User: How does this starting nanobody sit on its target, a DUF1036 domain-containing protein?

Target: MLKFINQYPQKLAVTIMWYTPNCVDGGNWTKKGWWNLTPGQSAIVHGGDLSDVNRYWCYFAHAEDGAFWAGDVARQAPPRAFDWCEWTGSTDSTQIGYRIQDVGDHDDLNITLTS

Starting nanobody: EVQLVESGGGLVQPGGSLTLSCAASGFTDSKYLMAWYRQAPGKKRELVAGIFVTQFTMYADSVKGRFTISRDNAKNSVYLQMNSLRAEDTAVYYCAAVEYTDGGHSGLPAYWGQGTLVTVSS

Folding the sequences together gives this model.
């Protein structure tokens, strides 16, 4: 299971991207969002064994005060809920930077979002 | 020590344009994010735009299509071109930066400029 824990003092929105070979847009990854977490809230964002899917998982998060958790893997994300192949976008999507998380051989991972 | 110096703020009419500049110095690594934030009176600070050393950009929904961030890596400078300005764009604009390595960036940027005031008023 992949679980996010908000220990930042603001509301967060989280998106993840994970390996799904042969996605319909010609890519091999799925991106999904947004999980909204109030301070102290947690959510399970993926229920299966993580390393059975792929060693690498991706996420991006942003807070109402402009804090963000990011890397330099650029993909499009809309301002609303979505479940898209990695290269899919829309007229109102914007580019965000996914952060790569190495889950190693773990089946479960908790990601704590803090300052 | 990292230092960020903003310039280009001022008074502008609705529908007008303005360019903000930020000069950075003191980075020891070439892999860093540069960003513009703004804070209006009584509001939370918000990310306006960010740009990675790889030239990838991020924008707040409220400025998409009106604002353009760019960077000159040779000069360690970042720019914000603001077009079609609205009264709601009135705020103090801050240049911010973070060096990032394995795992990327988390939270608010570590380095901040002093801010430059942009006022959009008729």
């Amino acid at each position: 299971m992949l679980k996010f824990i908000n220990q930042y003092p603001q509301k967060l929105a989280v998106t993840i991207m994970w390996y799904t070979p042969n996605c319909v847009d010609g890519g091999n990854w799925t991106k999904k969002g947004w999980w909204n977490l109030t301070p102290g809230q947690s959510a399970i964002v993926h229920g299966g064994d993580l390393s059975d899917v792929n060693r690498y998982w991706c996420y991006f998060a942003h807070a109402e005060d402009g804090a963000f958790w990011a890397g330099d893997v650029a993909r499009q994300a809309p301002p609303r809920a979505f479940d898209w192949c990695e290269w899919t976008g829309s007229t109102d999507s914007t580019q965000i930077g996914y952060r790569i998380q190495d889950v190693g051989d773990h089946d479960d991972l908790n990601i704590t979002l803090t300052s | 020590e990292v230092q960020l110096v903003e310039s280009g703020g001022g008074l502008v009419q609705p529908g007008g344009s303005l360019t903000l500049s930020c000069a950075a110095s003191g980075f020891t690594d070439s892999k860093y994010l540069m960003a513009w934030y703004r804070q209006a009176p009584g509001k939370k600070r918000e990310l306006v735009a960010g740009i990675f050393v790889t030239q990838f950009t991020m924008y707040a929904d409220s400025v998409k299509g009106r604002f353009t961030i760019s960077r000159d890596n040779a000069k360690n400078s970042v720019y914000l071109q603001m077009n079609s300005l609205r009264a709601e764009d009135t705020a103090v604009y801050y240049c911010a930066a973070v060096e990032y390595t394995d795992g990327g960036h988390s939270g608010l940027p570590a380095y901040w400029g002093q801010g430059t005031l942009v006022t959009v008023s008729s």

Reply: It gathers around target Phe68, which binder Leu33, Leu47, Met58 and His105 all touch. In CDR3, His105 and Gly107 make backbone hydrogen bonds with target Ala70 and Phe68, while CDR2 lies against target Ala74 and Gln95. The framework joins in, with Tyr37 bonding to the backbone of target Gly66 and Lys44 forming a salt bridge with target Glu64.

Numbering is sequential along each chain, with no antibody scheme. All structures and binding changes here are computed, not measured.

User: Does mutating binder Leu108 to Lys favour or disfavour complex formation?

Reply: It is predicted to disfavour it strongly. Leu108 rests against target Ala67, and with lysine no reliable binding arrangement emerges. A charged chain is probably a poor substitute in this small nonpolar contact.

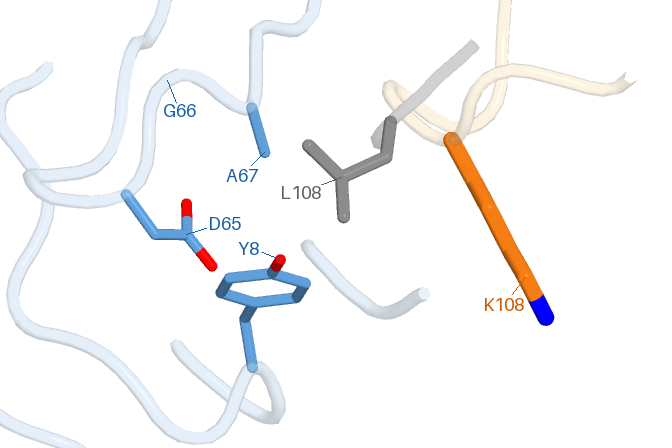
Binder Leu108 to Lys near target Tyr8, Asp65 and Ala67, with the old side chain gray, the new one orange and target residues blue. These views use one predicted model apiece and draw its polar contacts as dashes; the text goes by what most predictions agree on, which may be fewer bonds.

User: Is binding enhanced by His105 to Gln?

Reply: No, predicted binding is greatly diminished. His105 lies against target Phe68 and bonds through its backbone to target Ala70 and Arg99. Glutamine could offer the same backbone, yet this design cannot be placed with confidence, which suggests that the ring matters.

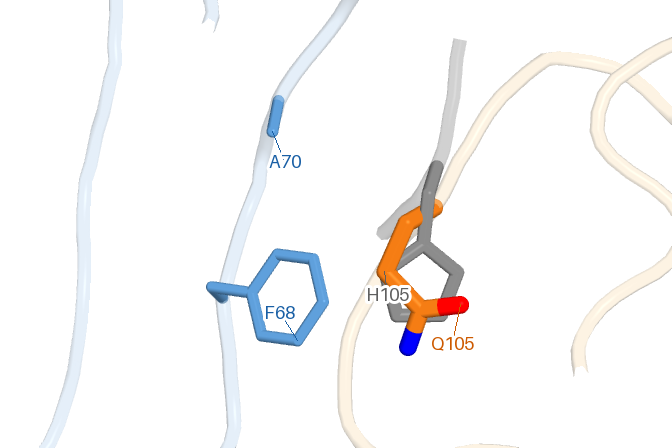
Binder His105 to Gln beside target Phe68 and Ala70.

User: Is Ser106 to Trp a gain or a loss?

Reply: A large predicted loss. The serine touches target Trp69 and hydrogen-bonds to target Arg99. The tryptophan design finds no convincing fit, perhaps because so bulky a ring crowds the loop where it runs close to the target.

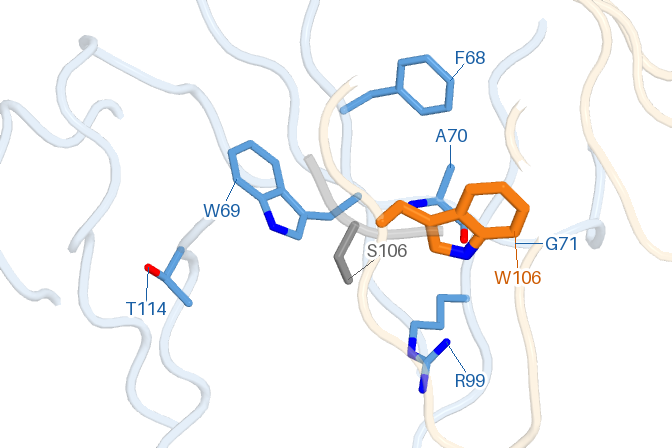
Binder Ser106 to Trp among target Phe68, Trp69 and Arg99.

User: With Phe56 to Ile and His105 to Tyr together, is binding stronger or weaker?

Reply: Stronger in the predictions, so this design becomes the current lead. In CDR2, Ile56 keeps the contact with target Ala74 but loses Gln95. Tyr105 keeps the backbone bond to target Ala70, without histidine's contacts to Phe68 and Arg99. Elsewhere, binder Lys64, Val98 and Leu108 gain packing against target Ser93, Phe68 and Asp65, respectively. This comparison alone cannot credit either mutation.

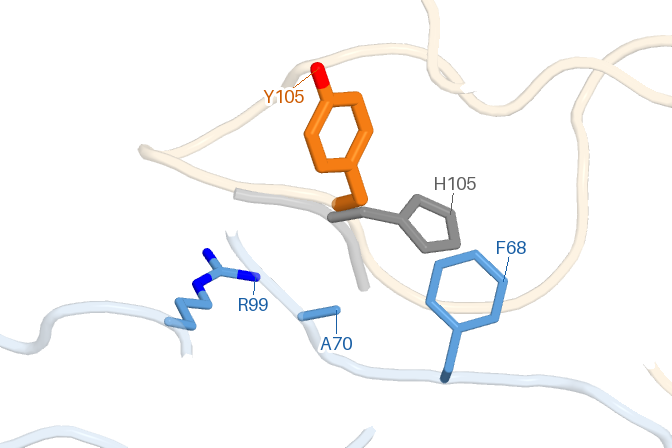
Binder His105 to Tyr with target Phe68, Ala70 and Arg99.

User: Is Gly104 to Glu better than the current lead, worse, or the same?

Reply: Far worse, as modelled. This CDR3 glycine only grazes target Ala70 and Arg99. Glutamate might seem a partner for that arginine, but the design has no dependable placement. The loop may need glycine's small size or its unusual backbone freedom.

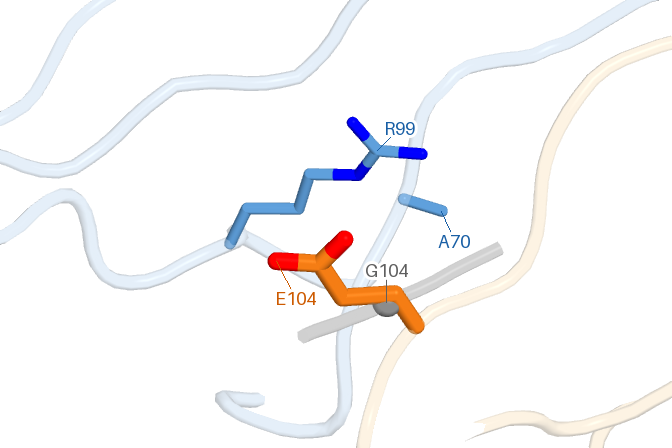
Binder Gly104 to Glu near target Ala70 and Arg99.

User: How do Tyr105 to Glu and Leu108 to Ile together affect the bound state?

Reply: They are expected to destabilise it severely. In the current lead, Tyr105 pairs with the backbone of target Ala70, and Leu108 meets target Asp65 and Ala67. The new complex is too uncertain to read, so the lost ring, the added charge or the altered branching could each be responsible.

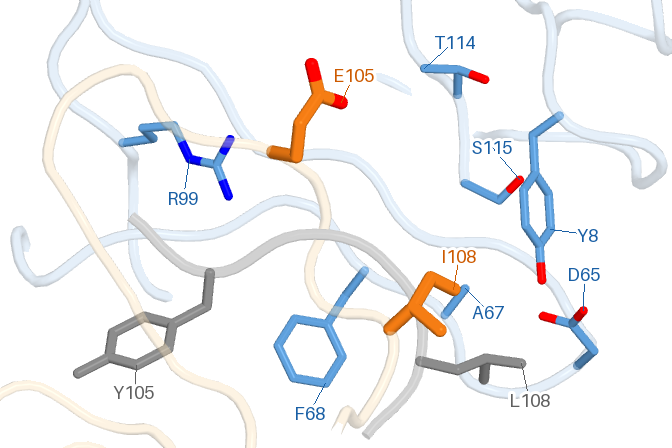
Binder Tyr105 to Glu and Leu108 to Ile, with target Tyr8, Ala67, Phe68 and Arg99.

User: Is complex formation favoured by Leu108 to Asp?

Reply: It is heavily disfavoured in the predictions. Leucine's packing against target Asp65 and Ala67 gives way to an unresolved arrangement. Aspartate offers less nonpolar surface and may also be repelled by target Asp65, though repulsion would not explain why lysine fares badly too.

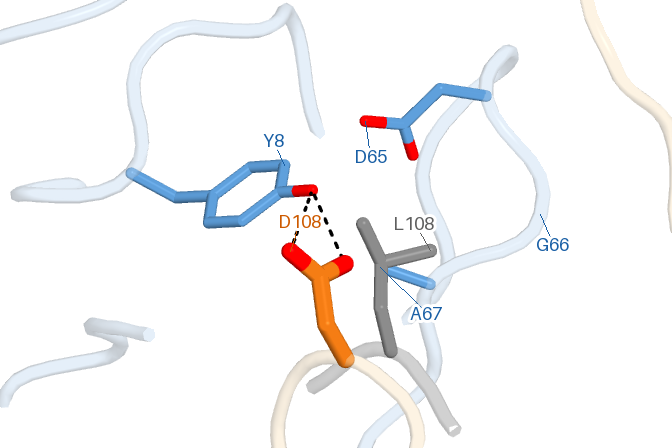
Binder Leu108 to Asp beside target Tyr8, Asp65 and Ala67.

User: Do Thr57 to Pro and Gly104 to Pro enhance binding?

Reply: No, computed binding falls sharply. The backbone of Thr57 bonds to target Gln95, while Gly104 skims target Ala70 and Arg99. Proline restricts the backbone and removes its amide hydrogen, which could upset either loop. No trustworthy structure emerges, and the two effects cannot be separated.

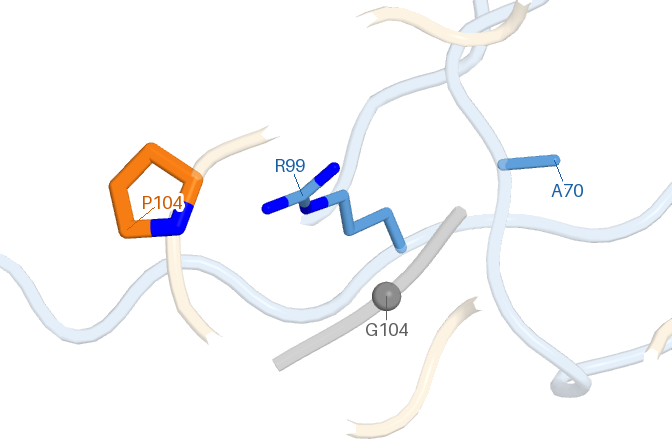
Binder Gly104 to Pro, laid onto the earlier design's pose, near target Ala70 and Arg99.

User: Is returning Ile56 to Phe a gain or a loss?

Reply: A large predicted gain, and this is now the current lead. Isoleucine reaches only target Ala74, whereas the flat phenyl ring spreads across Asp72, Ala74, Gln95 and Gly97, probably a closer match to that surface. Binder Tyr105 also settles against target Ala70, although binder Phe52 leaves target Gly71 and Asp72, and binder Lys64 loses its packing against target Ser93.

This design differs from the start only by His105 to Tyr, so tyrosine itself is a predicted improvement.

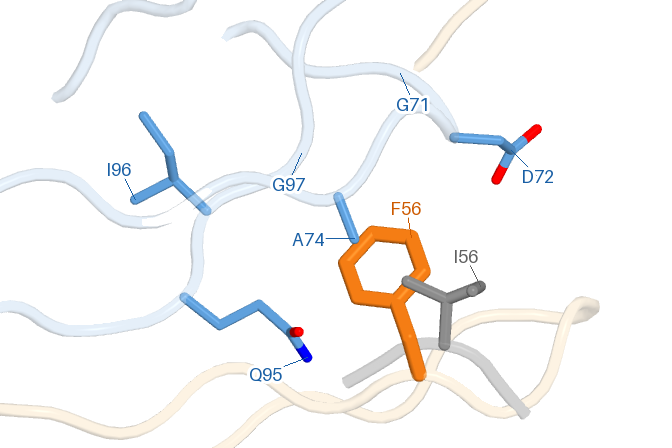
Binder Ile56 to Phe among target Asp72, Ala74, Gln95 and Gly97.

User: Stronger or weaker with Gly104 to Met plus Leu108 to Ile?

Reply: Much weaker, by prediction. Methionine adds bulk where glycine lightly brushes target Ala70 and Arg99, and isoleucine reshapes the side chain that meets target Asp65 and Ala67. Either could be why the binder has no clear position on the target.

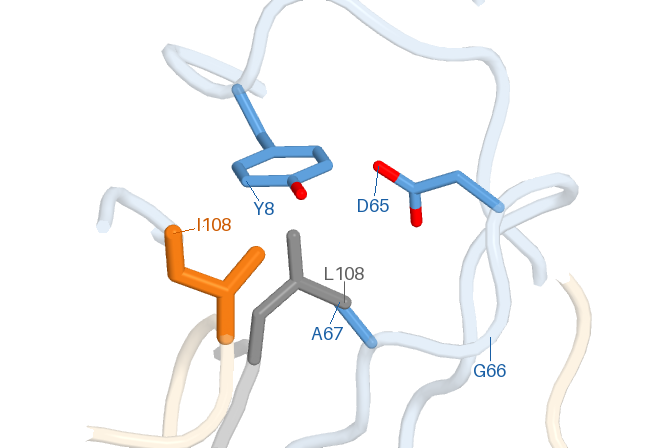
Binder Leu108 to Ile near target Tyr8, Asp65 and Ala67.

User: How does Phe56 to Trp with Gly107 to Tyr compare with the current lead?

Reply: Its predicted binding is far worse. Phe56 already covers the patch around target Ala74, and Gly107 pairs with the backbone of target Phe68. A larger ring might overfill the first site, or a new side chain might obstruct the second. The modelled complex is too doubtful to say which.

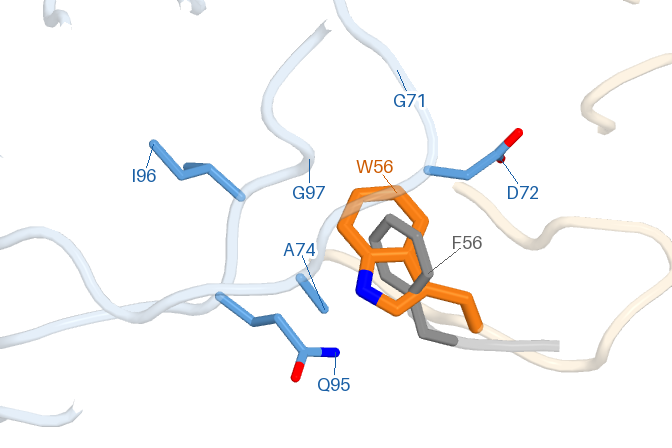
Binder Phe56 to Trp, laid onto the earlier design's pose, with target Asp72, Ala74 and Gln95.

User: What does Leu108 to Ile alone do to the bound state?

Reply: It destabilises it greatly in the model. Isoleucine touches target Tyr8 instead of Asp65 and Ala67, and a new hydrogen bond from binder Tyr105 to target Asp72 does not compensate. Leucine and isoleucine are equally large and both nonpolar, so shape seems decisive. This mutation could also account for both earlier losses that include it.

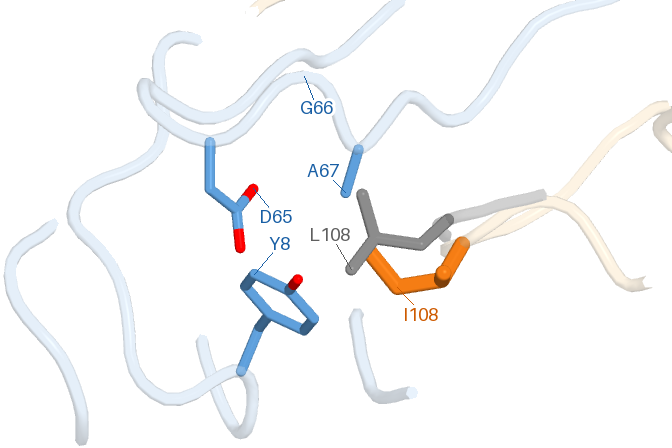
Binder Leu108 to Ile with target Tyr8, Asp65, Gly66 and Ala67.

User: Does Leu108 to Val favour or disfavour the complex?

Reply: The complex is predicted to be strongly disfavoured. Valine likewise trades target Asp65 and Ala67 for Tyr8, with the same new bond from binder Tyr105 to target Asp72. Valine and isoleucine both branch next to the backbone, so leucine's more distant fork may be what fits here.

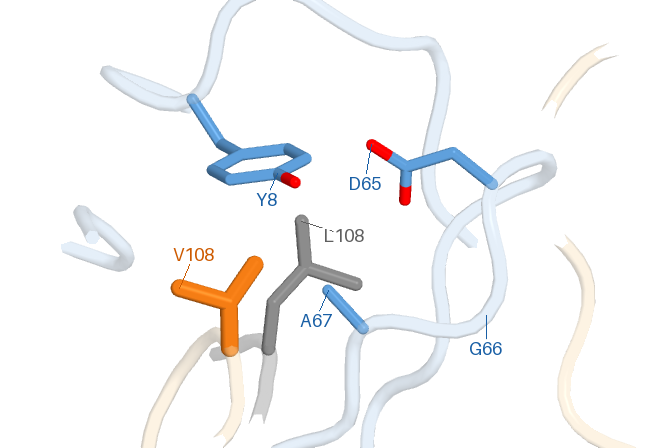
Binder Leu108 to Val beside target Tyr8, Asp65 and Ala67.

User: Is binding enhanced by Leu33 to Tyr with Gly104 to Pro?

Reply: No, it is expected to be much diminished. Tyr33 in CDR1 still touches target Phe68, and Pro104 leans on target Arg99, but the binder shifts. Its Tyr37 bonds to the backbone of target Asp65 instead of Gly66, and its Phe56 loses target Asp72, which now forms a salt bridge with binder Lys31. The shifted fit seems poorer despite the new contacts, and either mutation could cause it.

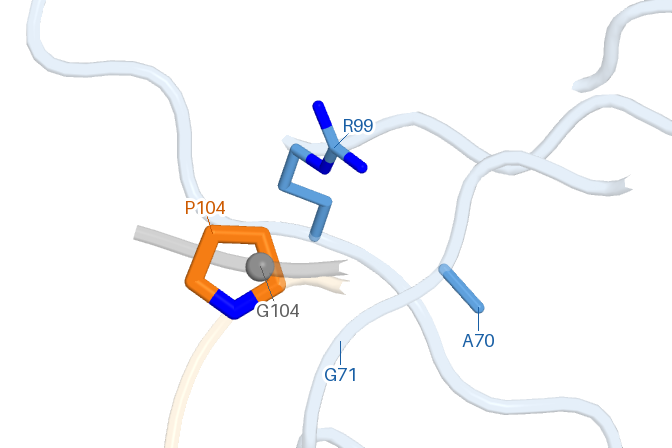
Binder Gly104 to Pro near target Ala70, Gly71 and Arg99.

User: Would Phe56 to Leu be a gain or a loss?

Reply: A large loss, as computed. Leucine holds target Ala74 and Gln95 but misses Asp72 and Gly97. Binder Phe52 returns to target Gly71 and Asp72, while binder Tyr105 loses its packing against target Ala70. As with isoleucine, an aliphatic side chain apparently cannot replace the ring's broad face.

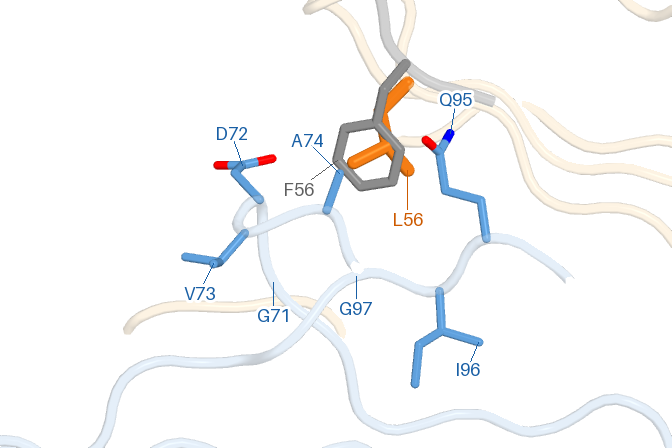
Binder Phe56 to Leu among target Asp72, Ala74, Gln95 and Gly97.

User: Does Ser106 to Arg make binding stronger or weaker?

Reply: Far weaker in the predictions. Arginine lies against target Trp69 but gives up serine's hydrogen bond to target Arg99, and binder Tyr105 no longer packs against target Ala70. Bulk would explain both this result and tryptophan's, and a positive charge near target Arg99 may add to the cost.

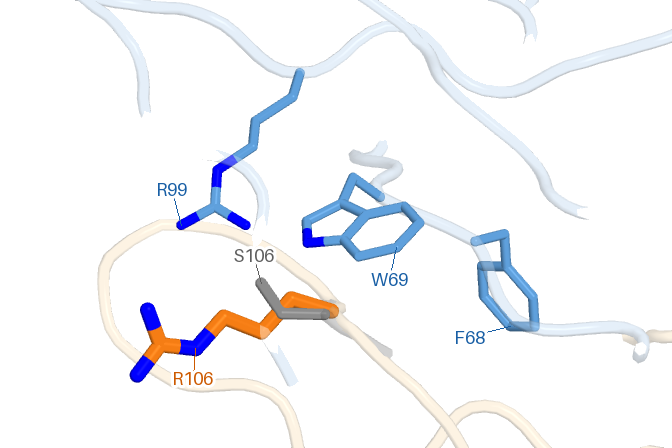
Binder Ser106 to Arg with target Phe68, Trp69 and Arg99.

User: Is Asp29 to Phe better, worse or the same?

Reply: Better for predicted binding, and it is carried into the current lead. Neither residue at this CDR1 position makes a lasting contact with the target, so the contacts do not explain the improvement.

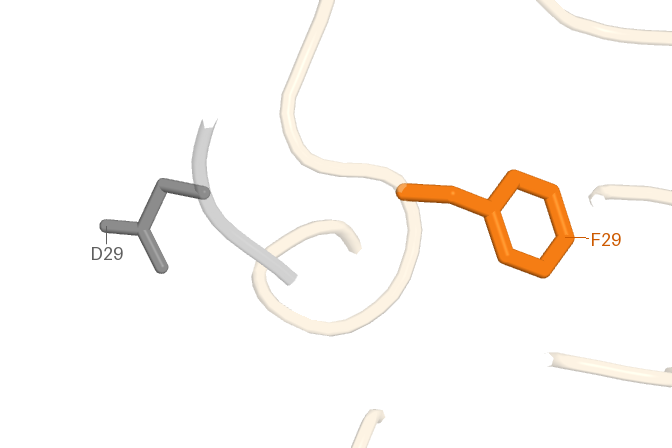
Binder Asp29 to Phe, with the old binder laid onto the new pose and no target residue close enough to draw.

User: How does Tyr100 to Trp affect the bound state?

Reply: Its computed stability is essentially unaltered, so the current lead keeps tyrosine. Tyr100 in CDR3 hardly reaches target Asp72, while tryptophan rests on both Gly71 and Asp72. Extra contact with this target loop brings no evident benefit.

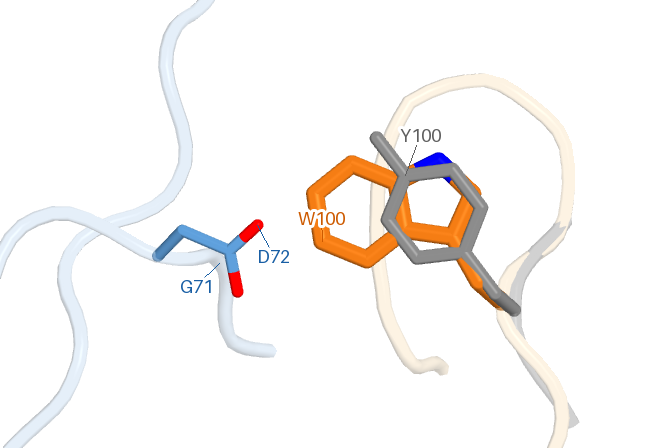
Binder Tyr100 to Trp beside target Gly71 and Asp72.

User: Is complex formation favoured or disfavoured by Ser106 to Ala?

Reply: Neither, as predicted binding is about equal, and serine stays. Alanine loses the hydrogen bond to target Arg99 and touches target Trp69 instead. Set beside tryptophan and arginine, this suggests that being small matters more here than making that bond.

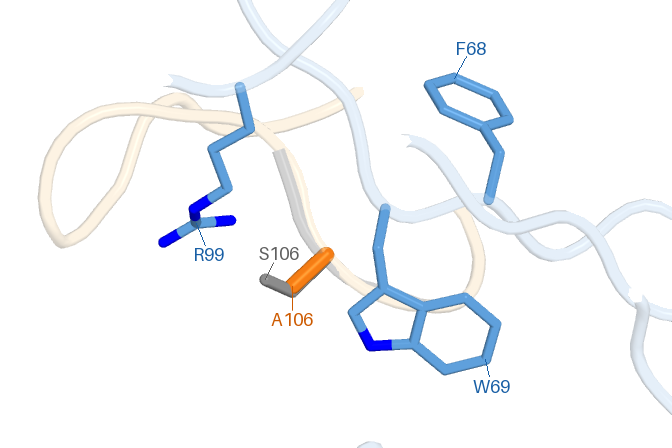
Binder Ser106 to Ala near target Phe68, Trp69 and Arg99.

User: Which design ranks best overall?

Reply: The one carrying Asp29 to Phe and His105 to Tyr, with Phe56 as at the start. Its predicted binding is far better than the starting nanobody's, and its interface is modelled with confidence.

Final nanobody: EVQLVESGGGLVQPGGSLTLSCAASGFTFSKYLMAWYRQAPGKKRELVAGIFVTQFTMYADSVKGRFTISRDNAKNSVYLQMNSLRAEDTAVYYCAAVEYTDGGYSGLPAYWGQGTLVTVSS

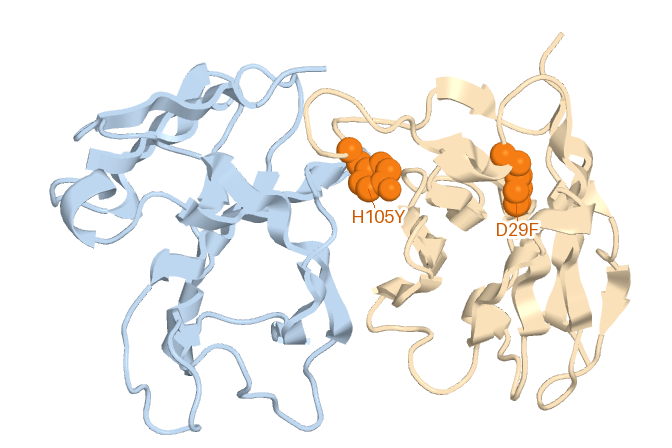
The whole final complex, with the target pale blue, the binder pale orange, and binder Phe29 and Tyr105 as orange spheres.

User: What does this target want from a binder?

Reply: The predictions favour a nonpolar cluster around target Phe68, supplied by binder Leu33, Leu47, Met58, Val98 and Tyr105, alongside backbone pairing from binder Tyr105 and Gly107 to target Ala70 and Phe68. Binder Tyr37, Lys44 and Lys64 add polar contacts, though no design tests them.

On the binder, the clearest preferences are phenylalanine at 56 for the surface around target Ala74, a ring at 105 with tyrosine ahead of histidine, and leucine at 108 against target Ala67. Position 106 suits a small residue, serine or alanine, and 104 is best left as glycine. Phenylalanine at 29 helps for no visible reason.

The predictions argue against charge or branching next to the backbone at 108, aliphatic replacements at 56, glutamine at 105, bulk at 106 and glutamate at 104. Tyrosine at 33 or 107, tryptophan at 56, proline at 57 or 104, methionine at 104 and glutamate at 105 appear only in losing pairs, so the case against each is less certain.